# Designing a minibinder against PhnB

The target is the PhnB protein from Microbacteriaceae.

Target sequence: MSISLNPYLNFHGTASDALEFYHSVLGGEIRLMQYDSIPGMMGDPAEAEKIMHGQIDTPDRLTIMAADYPSSMADAPDAAASGHSVCVSGDDADRIRALWEGLSQGAQIREPFETAPWGDTFGMLADRFGVPWMFSLAPQAGADSPS

Starting binder sequence: GRWRVRADRVEDDDGVLYAARATWDDDDDDDDDEEFFLYVHRNGNRVLVKMTDPNGRPLFSRIFRLPQ

The predicted pose of the binder on its target:
């Protein structure tokens, strides 16, 4: 028996762009399924290219899923409108700093990624799609020399 | 990469069910493509989709509504 937990980000037509961007930062494997690939789903041609489901799976077991709402759900809140953030945390400084730098491309920095007096490094941003992210890096023993 | 989907259609009183084999083709080498099982149930404008790996472990599930 198993259980998993991962973000599922909803968009209104930009899920492919978002997942391609996240894939460029996270690496791993990206799979996108359009509405026109679903058996019995012969609808409006304008919906056909939207993402019914997409996901990224990384070698370090990070999973992000996303989809586009069909136009029938135009009032549903997208990932930028929610009160939720995607949180990246751990002790892998090289990996976490690379993810922060990559996701910062075109982002609005909400809290700079800075080390607290107790050694944790924390930051917050809204990425170029408006999706909020939080980063937490565990204390690093003598990782960087003082300048 | 792209999905290839082959489906069997089953109708009953509760709507239309599709049970499909879905293959992820990350190149044109079809012999090494990953296989998954895809289930689609449509009842009126409500659609439920589930995909599992070959061992029956869920990859994702989704519910959405289409126009009438």
């Amino acid at each position: 028996m198993s259980i998993s937990l991962n973000p599922y980000l909803n968009f209104h037509g930009t899920a492919s762009d978002a997942l391609e961007f996240y894939h460029s930062v996270l690496g791993g494997e990206i799979r996108l399924m359009q509405y026109d690939s679903i058996p019995g789903m012969m609808g409006d041609p304008a919906e056909a290219e939207k993402i019914m489901h997409g996901q990224i799976d990384t070698p370090d077991r990070l999973t992000i899923m996303a989809a586009d709402y069909p136009s029938s759900m135009a009032d549903a809140p997208d990932a930028a409108a929610s009160g939720h953030s995607v949180c990246v945390s751990g002790d892998d400084a090289d990996r976490i700093r690379a993810l922060w730098e990559g996701l910062s491309q075109g982002a609005q920095i909400r809290e700079p990624f800075e080390t607290a007096p107790w050694g944790d490094t924390f930051g917050m941003l809204a990425d170029r799609f408006g999706v909020p992210w939080m980063f937490s890096l565990a204390p690093q023993a003598g990782a960087d020399s003082p300048s | 990469g792209r999905w290839r989907v082959r489906a069997d259609r089953v109708e009953d009183d509760d709507g239309v069910l599709y049970a499909a084999r879905a293959t992820w083709d990350d190149d044109d080498d079809d012999d090494d493509d990953e296989e998954f099982f895809l289930y689609v149930h449509r009842n009126g404008n409500r659609v439920l989709v589930k995909m599992t790996d070959p061992n029956g472990r869920p990859l994702f599930s989704r519910i959405f509504r289409l126009p009438q």

Every structure and every verdict on binding here comes from computation, and none from experiment.

## Variant 1: L38G + R42K

L38G + R42K is predicted to be harmful. Both positions lie on the binder's third strand, where L38 grazes target I38 and P39, and R42 grazes target G40. The variant cannot be placed reliably on the target. Glycine removes a hydrophobic side chain and tends to destabilize strands, but either replacement could be responsible.

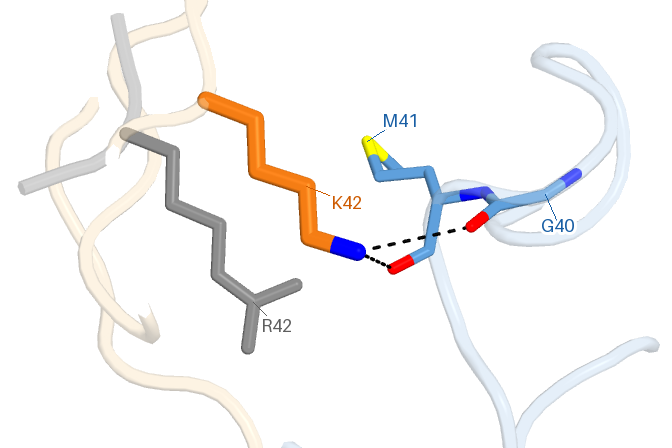
R42K is shown near target G40 and M41, with the old side chain gray, the new one orange and target residues blue. Here and below, any dashes link polar atoms that lie close in one sampled model; some don't hold up in repeat predictions, and the text doesn't count them.

## Variant 2: F36A

On its own, F36A is predicted to be harmful. Binder F36, on the third strand, only brushes target R31, yet with alanine the binding arrangement becomes uncertain. So light a contact hardly explains this, and the ring may also support neighboring binder side chains.

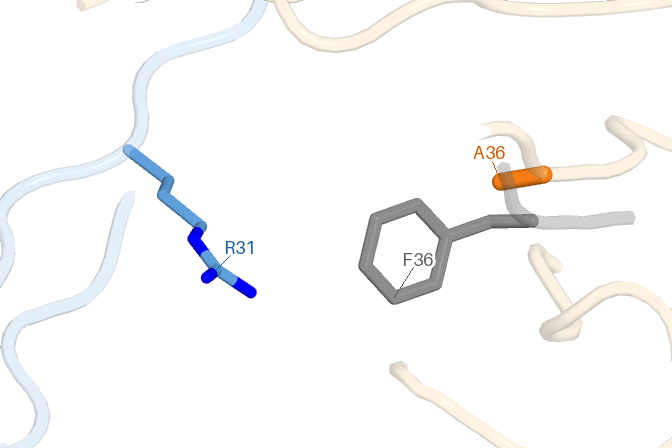
F36A is shown with target R31.

## Variant 3: Y18W

Y18W is predicted to be helpful. On the binder's second strand, tyrosine rests against target P39 and G40, whereas tryptophan meets I38, G40 and M41. The larger ring probably covers this loop's hydrophobic side chains better.

Binder L38 and V40 gain contacts with target I38 and M41, respectively, and binder W24 gains a hydrogen bond to target E29. Binder V5 and A7 leave target P39, and binder F64 leaves target M41. This variant becomes the best design so far.

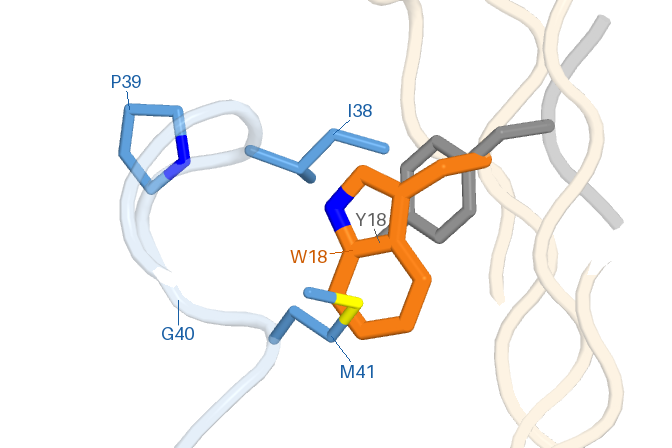
Y18W is shown with target I38, P39, G40 and M41.

## Variant 4: R57Y + F60L + R65L

Together, R57Y + F60L + R65L are predicted to be very harmful. Binder R57 is a loop residue without a lasting target partner. On the fifth strand, F60 lies against target M52 and H53, and the backbone of R65 hydrogen-bonds to target S72. No dependable complex emerges. Losing the aromatic ring at 60 is a plausible cause, though it is not tested separately.

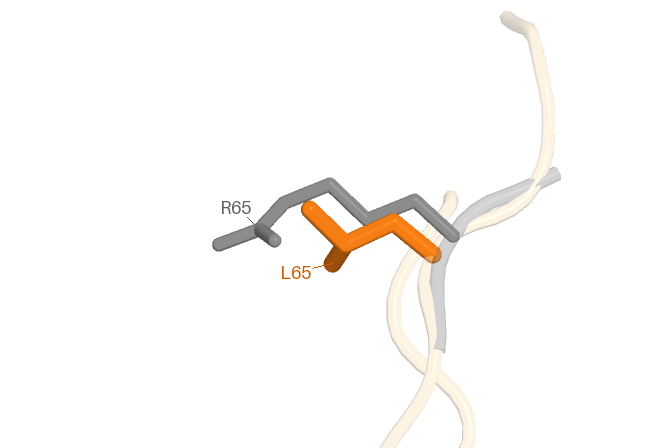
R65L is shown with no target residue near enough to draw.

## Variant 5: R65G

R65G is predicted to be harmless, leaving the design about level. The binder's hydrogen bond to target S72 comes from the backbone, so glycine keeps it and the arginine side chain appears dispensable. Binder W24 also picks up target I30, without evident benefit. R65 stays in the best design so far.

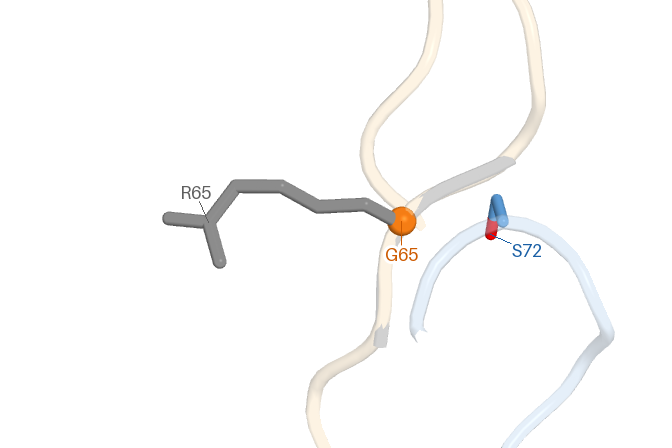
R65G is shown with target S72.

## Variant 6: F36Q + F60T

The pair F36Q + F60T is predicted to be strongly harmful. Polar side chains replace two binder rings, one skimming target R31 and the other covering target M52 and H53, and the binder has no well-defined placement. Lost hydrophobic surface is a reasonable explanation, but each position's share is unknown.

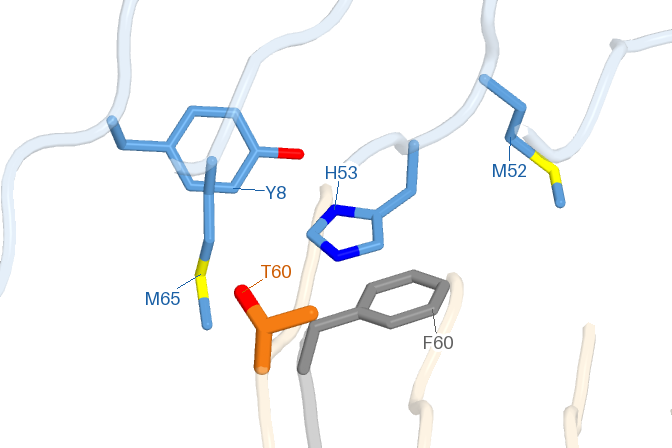
F60T is shown with target Y8, M52, H53 and M65.

## Variant 7: V5T + R62E + P67A

V5T + R62E + P67A is predicted to be harmful. On the binder's fifth strand, R62 touches target Y8 and A67 and hydrogen-bonds to Y35 and the M52 backbone. Glutamate trades these for a hydrogen bond to Y8 and contact with M52.

On the first strand, binder T5 keeps valine's contact with target S37 and adds a hydrogen bond to its backbone. Binder A67 barely reaches target S72, against which the loop proline sat. The disrupted arginine network is the likeliest cost, although it is not isolated here.

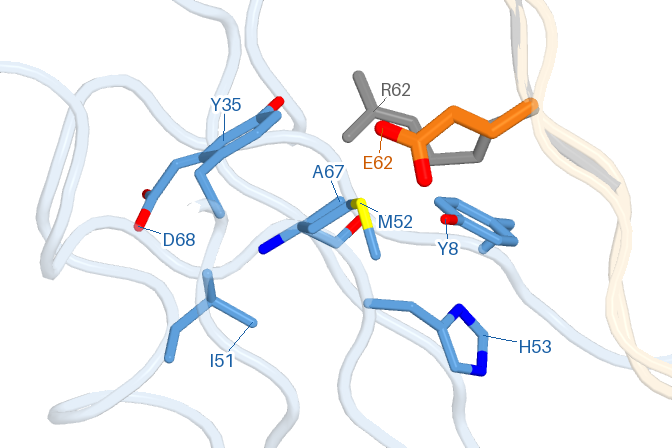
R62E is shown with target residues including Y8, Y35, M52, A67 and D68.

## Variant 8: F64L + L66A

F64L + L66A is predicted to be helpful. At the end of the binder's fifth strand, F64 contacts target Y35, M42 and P70, while leucine contacts Y35 and M73. In the following loop, A66 retains leucine's contact with target M42.

Binder R42 and R62 gain hydrogen bonds to the backbones of target M42 and D68, respectively, though some packing elsewhere is lost. Smaller side chains may let the surfaces settle together. Both replacements are carried forward.

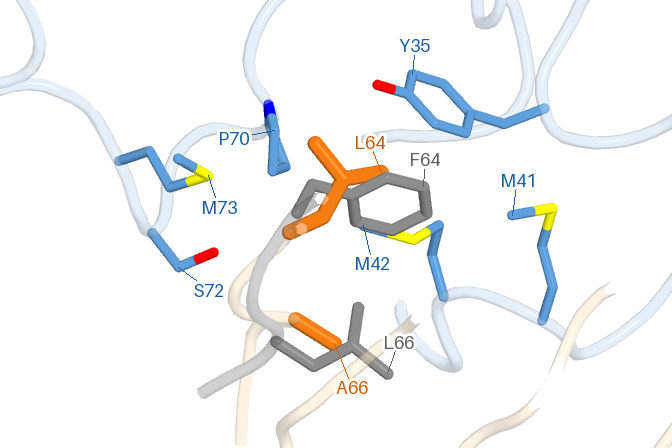
F64L + L66A is shown with target Y35, M41, M42, P70, S72 and M73.

## Variant 9: W3F + R62H

Combining W3F + R62H is predicted to be very harmful. Binder W3, on the first strand, lies against target R31 and M33 and hydrogen-bonds to the L32 backbone. Phenylalanine lacks its ring NH, while histidine is probably too short to reproduce binder R62's bonds to target Y35, M52 and D68. The complex is too uncertain to tell which loss matters more.

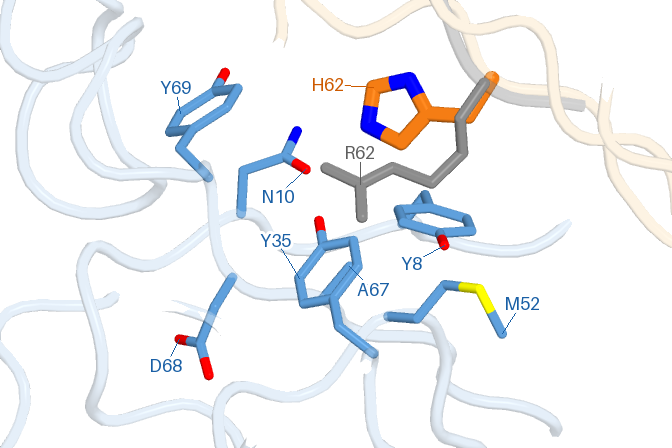
R62H is shown with target residues including Y8, Y35, M52, A67 and D68.

## Variant 10: P58T

In this design, P58T is predicted to be harmless, with no clear gain. Neither proline nor threonine at this binder loop position keeps a contact with the target. The replacement is not retained.

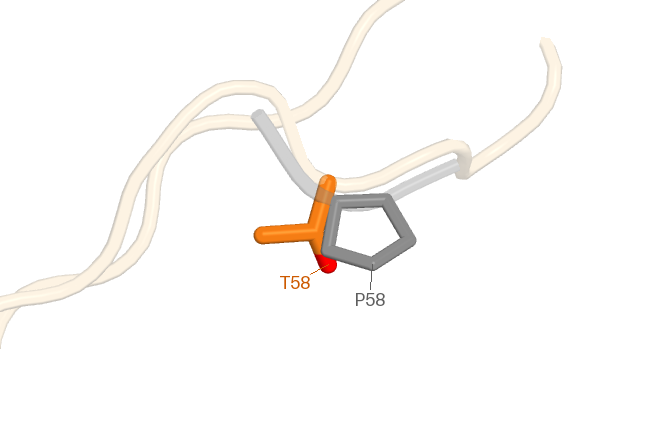
P58T is shown without target residues, as none lies close enough.

## Variant 11: F36L + F60Y

F36L + F60Y is predicted to be harmful. Binder position 36 shifts its faint contact from target R31 to M33. Binder Y60 keeps target H53 and adds Y8. Nearby, binder R62 gains a hydrogen bond to target N10 but loses its bonds to Y35 and the M52 backbone, along with its contact with A67. The added hydroxyl may displace the arginine, though losing the ring at 36 could also matter.

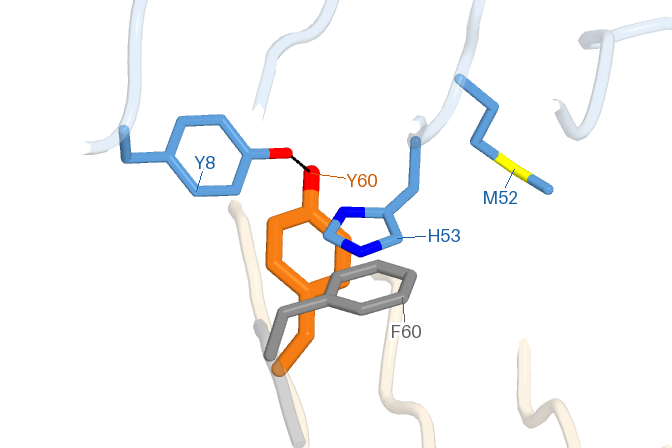
F60Y is shown with target Y8, M52 and H53.

## Variant 12: F36Y + V40A + S61T

As a set, F36Y + V40A + S61T is predicted to be helpful. Binder Y36 keeps an aromatic ring and turns a faint contact with target R31 into a hydrogen bond. On the same strand, A40 still touches target M41, while position 61 on the fifth strand remains unengaged.

Binder V47 and V49 gain contacts with target M41 and M52, respectively. Losses include binder E34's salt bridge to target R31 and binder W3's bond to target L32. The new hydrogen bond and the repacking may both contribute, and all three replacements enter the best design so far.

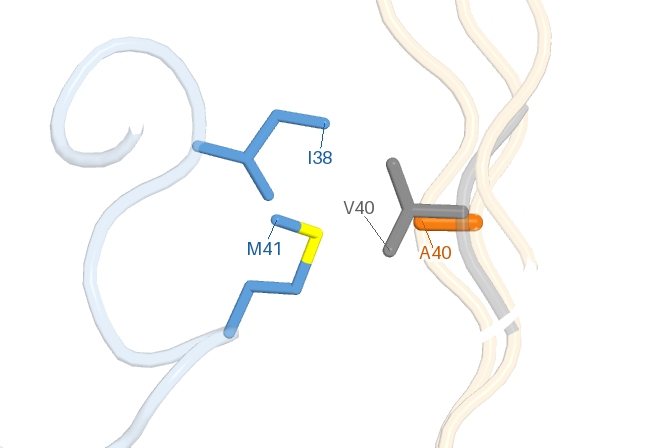
V40A is shown with target I38 and M41.

## Variant 13: P58T

Made on the updated design, P58T is predicted to be very harmful. The position still has no persistent target contact, but binder R62 loses its bond to the target D68 backbone, and binder L64 leaves target M42. Proline may help position the fifth strand, although the contacts do not explain why the same replacement was tolerated earlier.

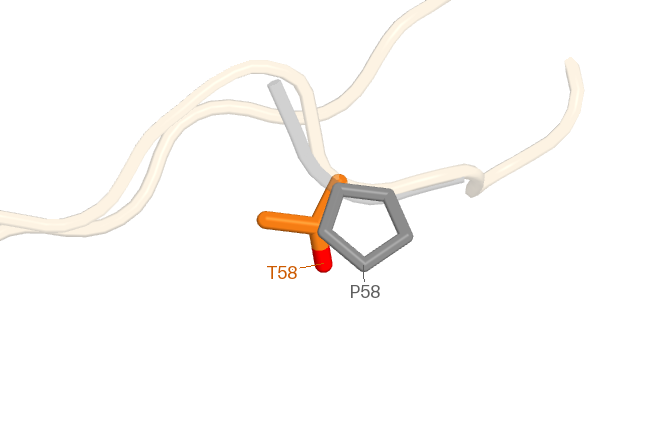
P58T is shown with no target residue within drawing range.

## Variant 14: L59V

L59V is predicted to be helpful. At the start of the binder's fifth strand, leucine grazes target M65, while valine lightly touches H53, Q55 and M65. Neighboring binder F60 regains contact with target M52. Valine's branched shape favors strands and may seat this segment better. The replacement is kept.

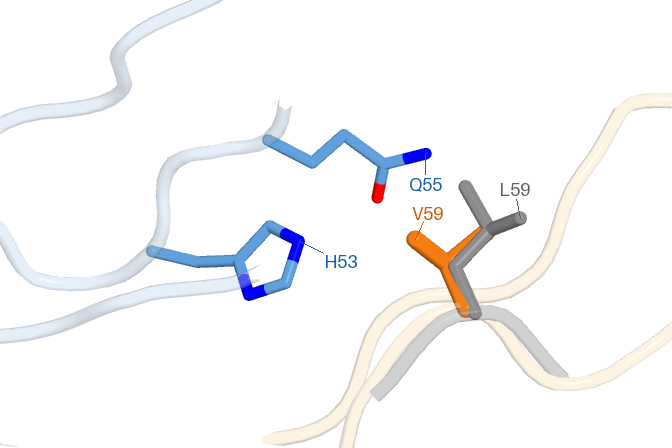
L59V is shown with target H53 and Q55.

## Variant 15: R42V

The single replacement R42V is predicted to be harmful. Binder R42 hydrogen-bonds to the backbone of target M41 and M42, whereas valine only skims M41. Binder L64 and A66 also lose target M42, despite new packing elsewhere. Arginine's long reach and hydrogen-bond donors probably help hold this target loop against the binder.

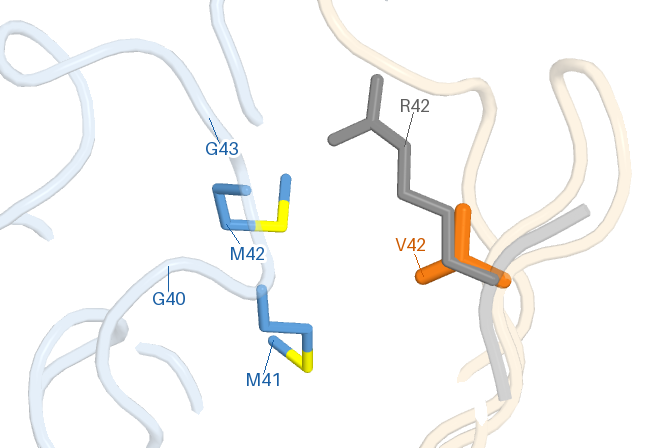
R42V is shown with target G40, M41, M42 and G43.

## Variant 16: V5I + Y39R + N55D

V5I + Y39R + N55D is predicted to be strongly harmful. Binder I5 extends valine's contact with target S37 to M33 and P39. Positions 39, on the third strand, and 55, in a loop, have no stable target partner before or after.

Although some contacts appear elsewhere, binder Y36, L38 and A40 lose target R31, I38 and M41, respectively. This suggests a disturbed third strand, but no single replacement can be blamed.

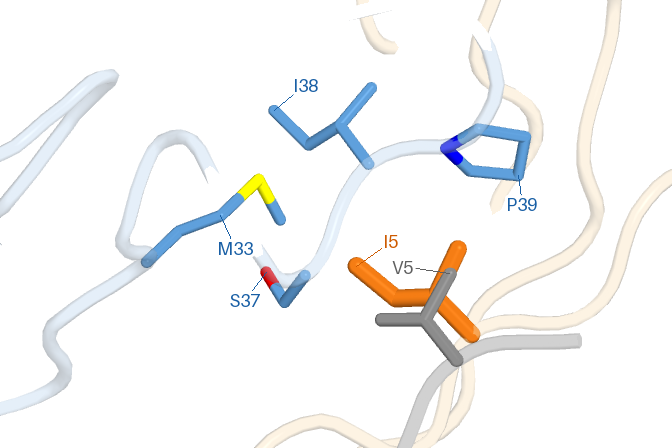
V5I is shown with target M33, S37, I38 and P39.

## Variant 17: A22M + R57Y

A22M + R57Y is predicted to be harmful. On the binder's second strand, methionine makes fuller contact with target M33 than alanine does, while Y57 gives up arginine's faint contact with target S2. Binder F60 moves from target M52 to M33, and binder V5 leaves target S37. The extra bulk may rearrange existing packing more than it adds to it.

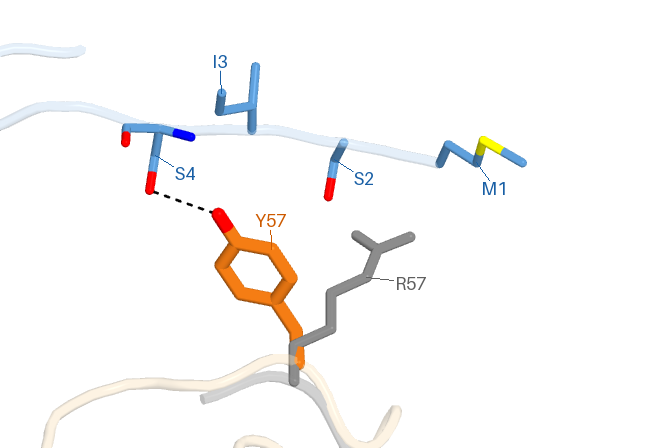
R57Y is shown with target M1, S2, I3 and S4.

## Variant 18: W24H + R42Y + R57L

The combination W24H + R42Y + R57L is predicted to be very harmful. On the binder's second strand, H24 keeps tryptophan's contact with target R31 using a smaller ring, and L57 still grazes target S2. Binder Y42 bonds to the target M41 backbone but no longer to M42.

As with R42V, binder L64 and A66 lose target M42, which points toward position 42 without isolating it. New hydrogen bonds from the binder's N-terminus to target I30, L32 and Q34 do not appear to compensate.

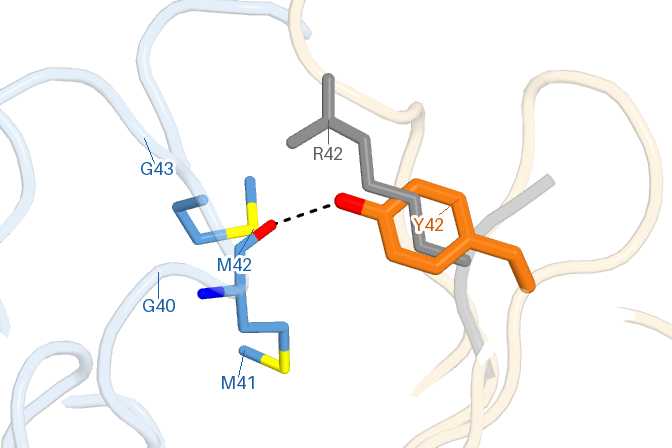
R42Y is shown with target G40, M41, M42 and G43.

## Variant 19: R62M

R62M alone is predicted to be very harmful. Binder R62 lies against target Y8 and A67 and hydrogen-bonds to Y35 and the backbones of M52 and D68. Methionine offers only nonpolar contact with M52. This site seems to need both length and hydrogen-bond donors, which also fits the poor results of the variants carrying glutamate or histidine.

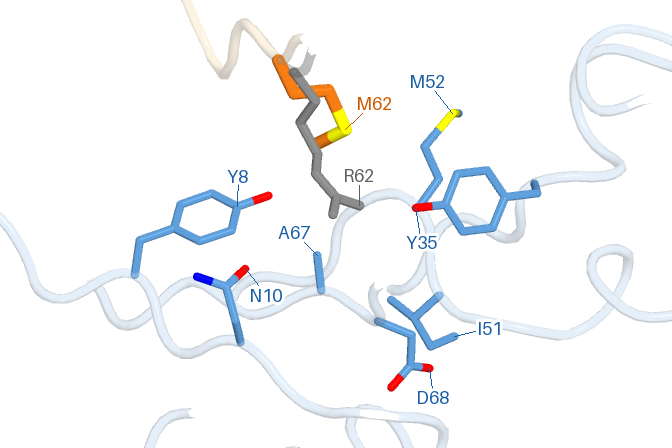
R62M is shown with target residues including Y8, Y35, M52, A67 and D68.

## The final design

The best design overall is variant 14, which carries Y18W + F36Y + V40A + L59V + S61T + F64L + L66A. Its interface is modelled with confidence, and it is predicted to bind far better than the starting design.

Final binder sequence: GRWRVRADRVEDDDGVLWAARATWDDDDDDDDDEEYFLYAHRNGNRVLVKMTDPNGRPVFTRILRAPQ

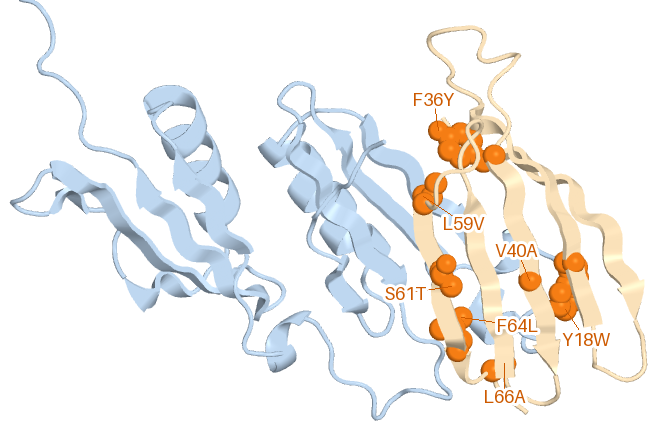
The whole final complex is shown with the target pale blue, the binder pale orange and side chains that differ from the start as orange spheres.

## What this target wants from a binder

The predictions favor a largely hydrophobic sheet face with well-placed arginines. Binder R62 reaches target Y35 and the M52 and D68 backbones, while binder R42 holds the backbone of target M41 and M42. Replacing either with a nonpolar side chain is disfavored.

Aromatic rings are favored at binder W18, against target I38 and M41, and at position 36, where tyrosine can hydrogen-bond to target R31. Binder W3 and W24 also meet target R31, and binder F60 covers target M52 and H53. These three look worth keeping, although they were only changed alongside other positions.

Around the target's methionines, the predictions favor modest nonpolar side chains: valine at binder position 59 and, as parts of combined changes, A40, L64 and A66. Binder position 65 appears to contribute mainly through its backbone. It seems best to avoid stripping the ring from position 36, replacing P58 in the final design, or adding bulk for new contacts at the expense of established ones.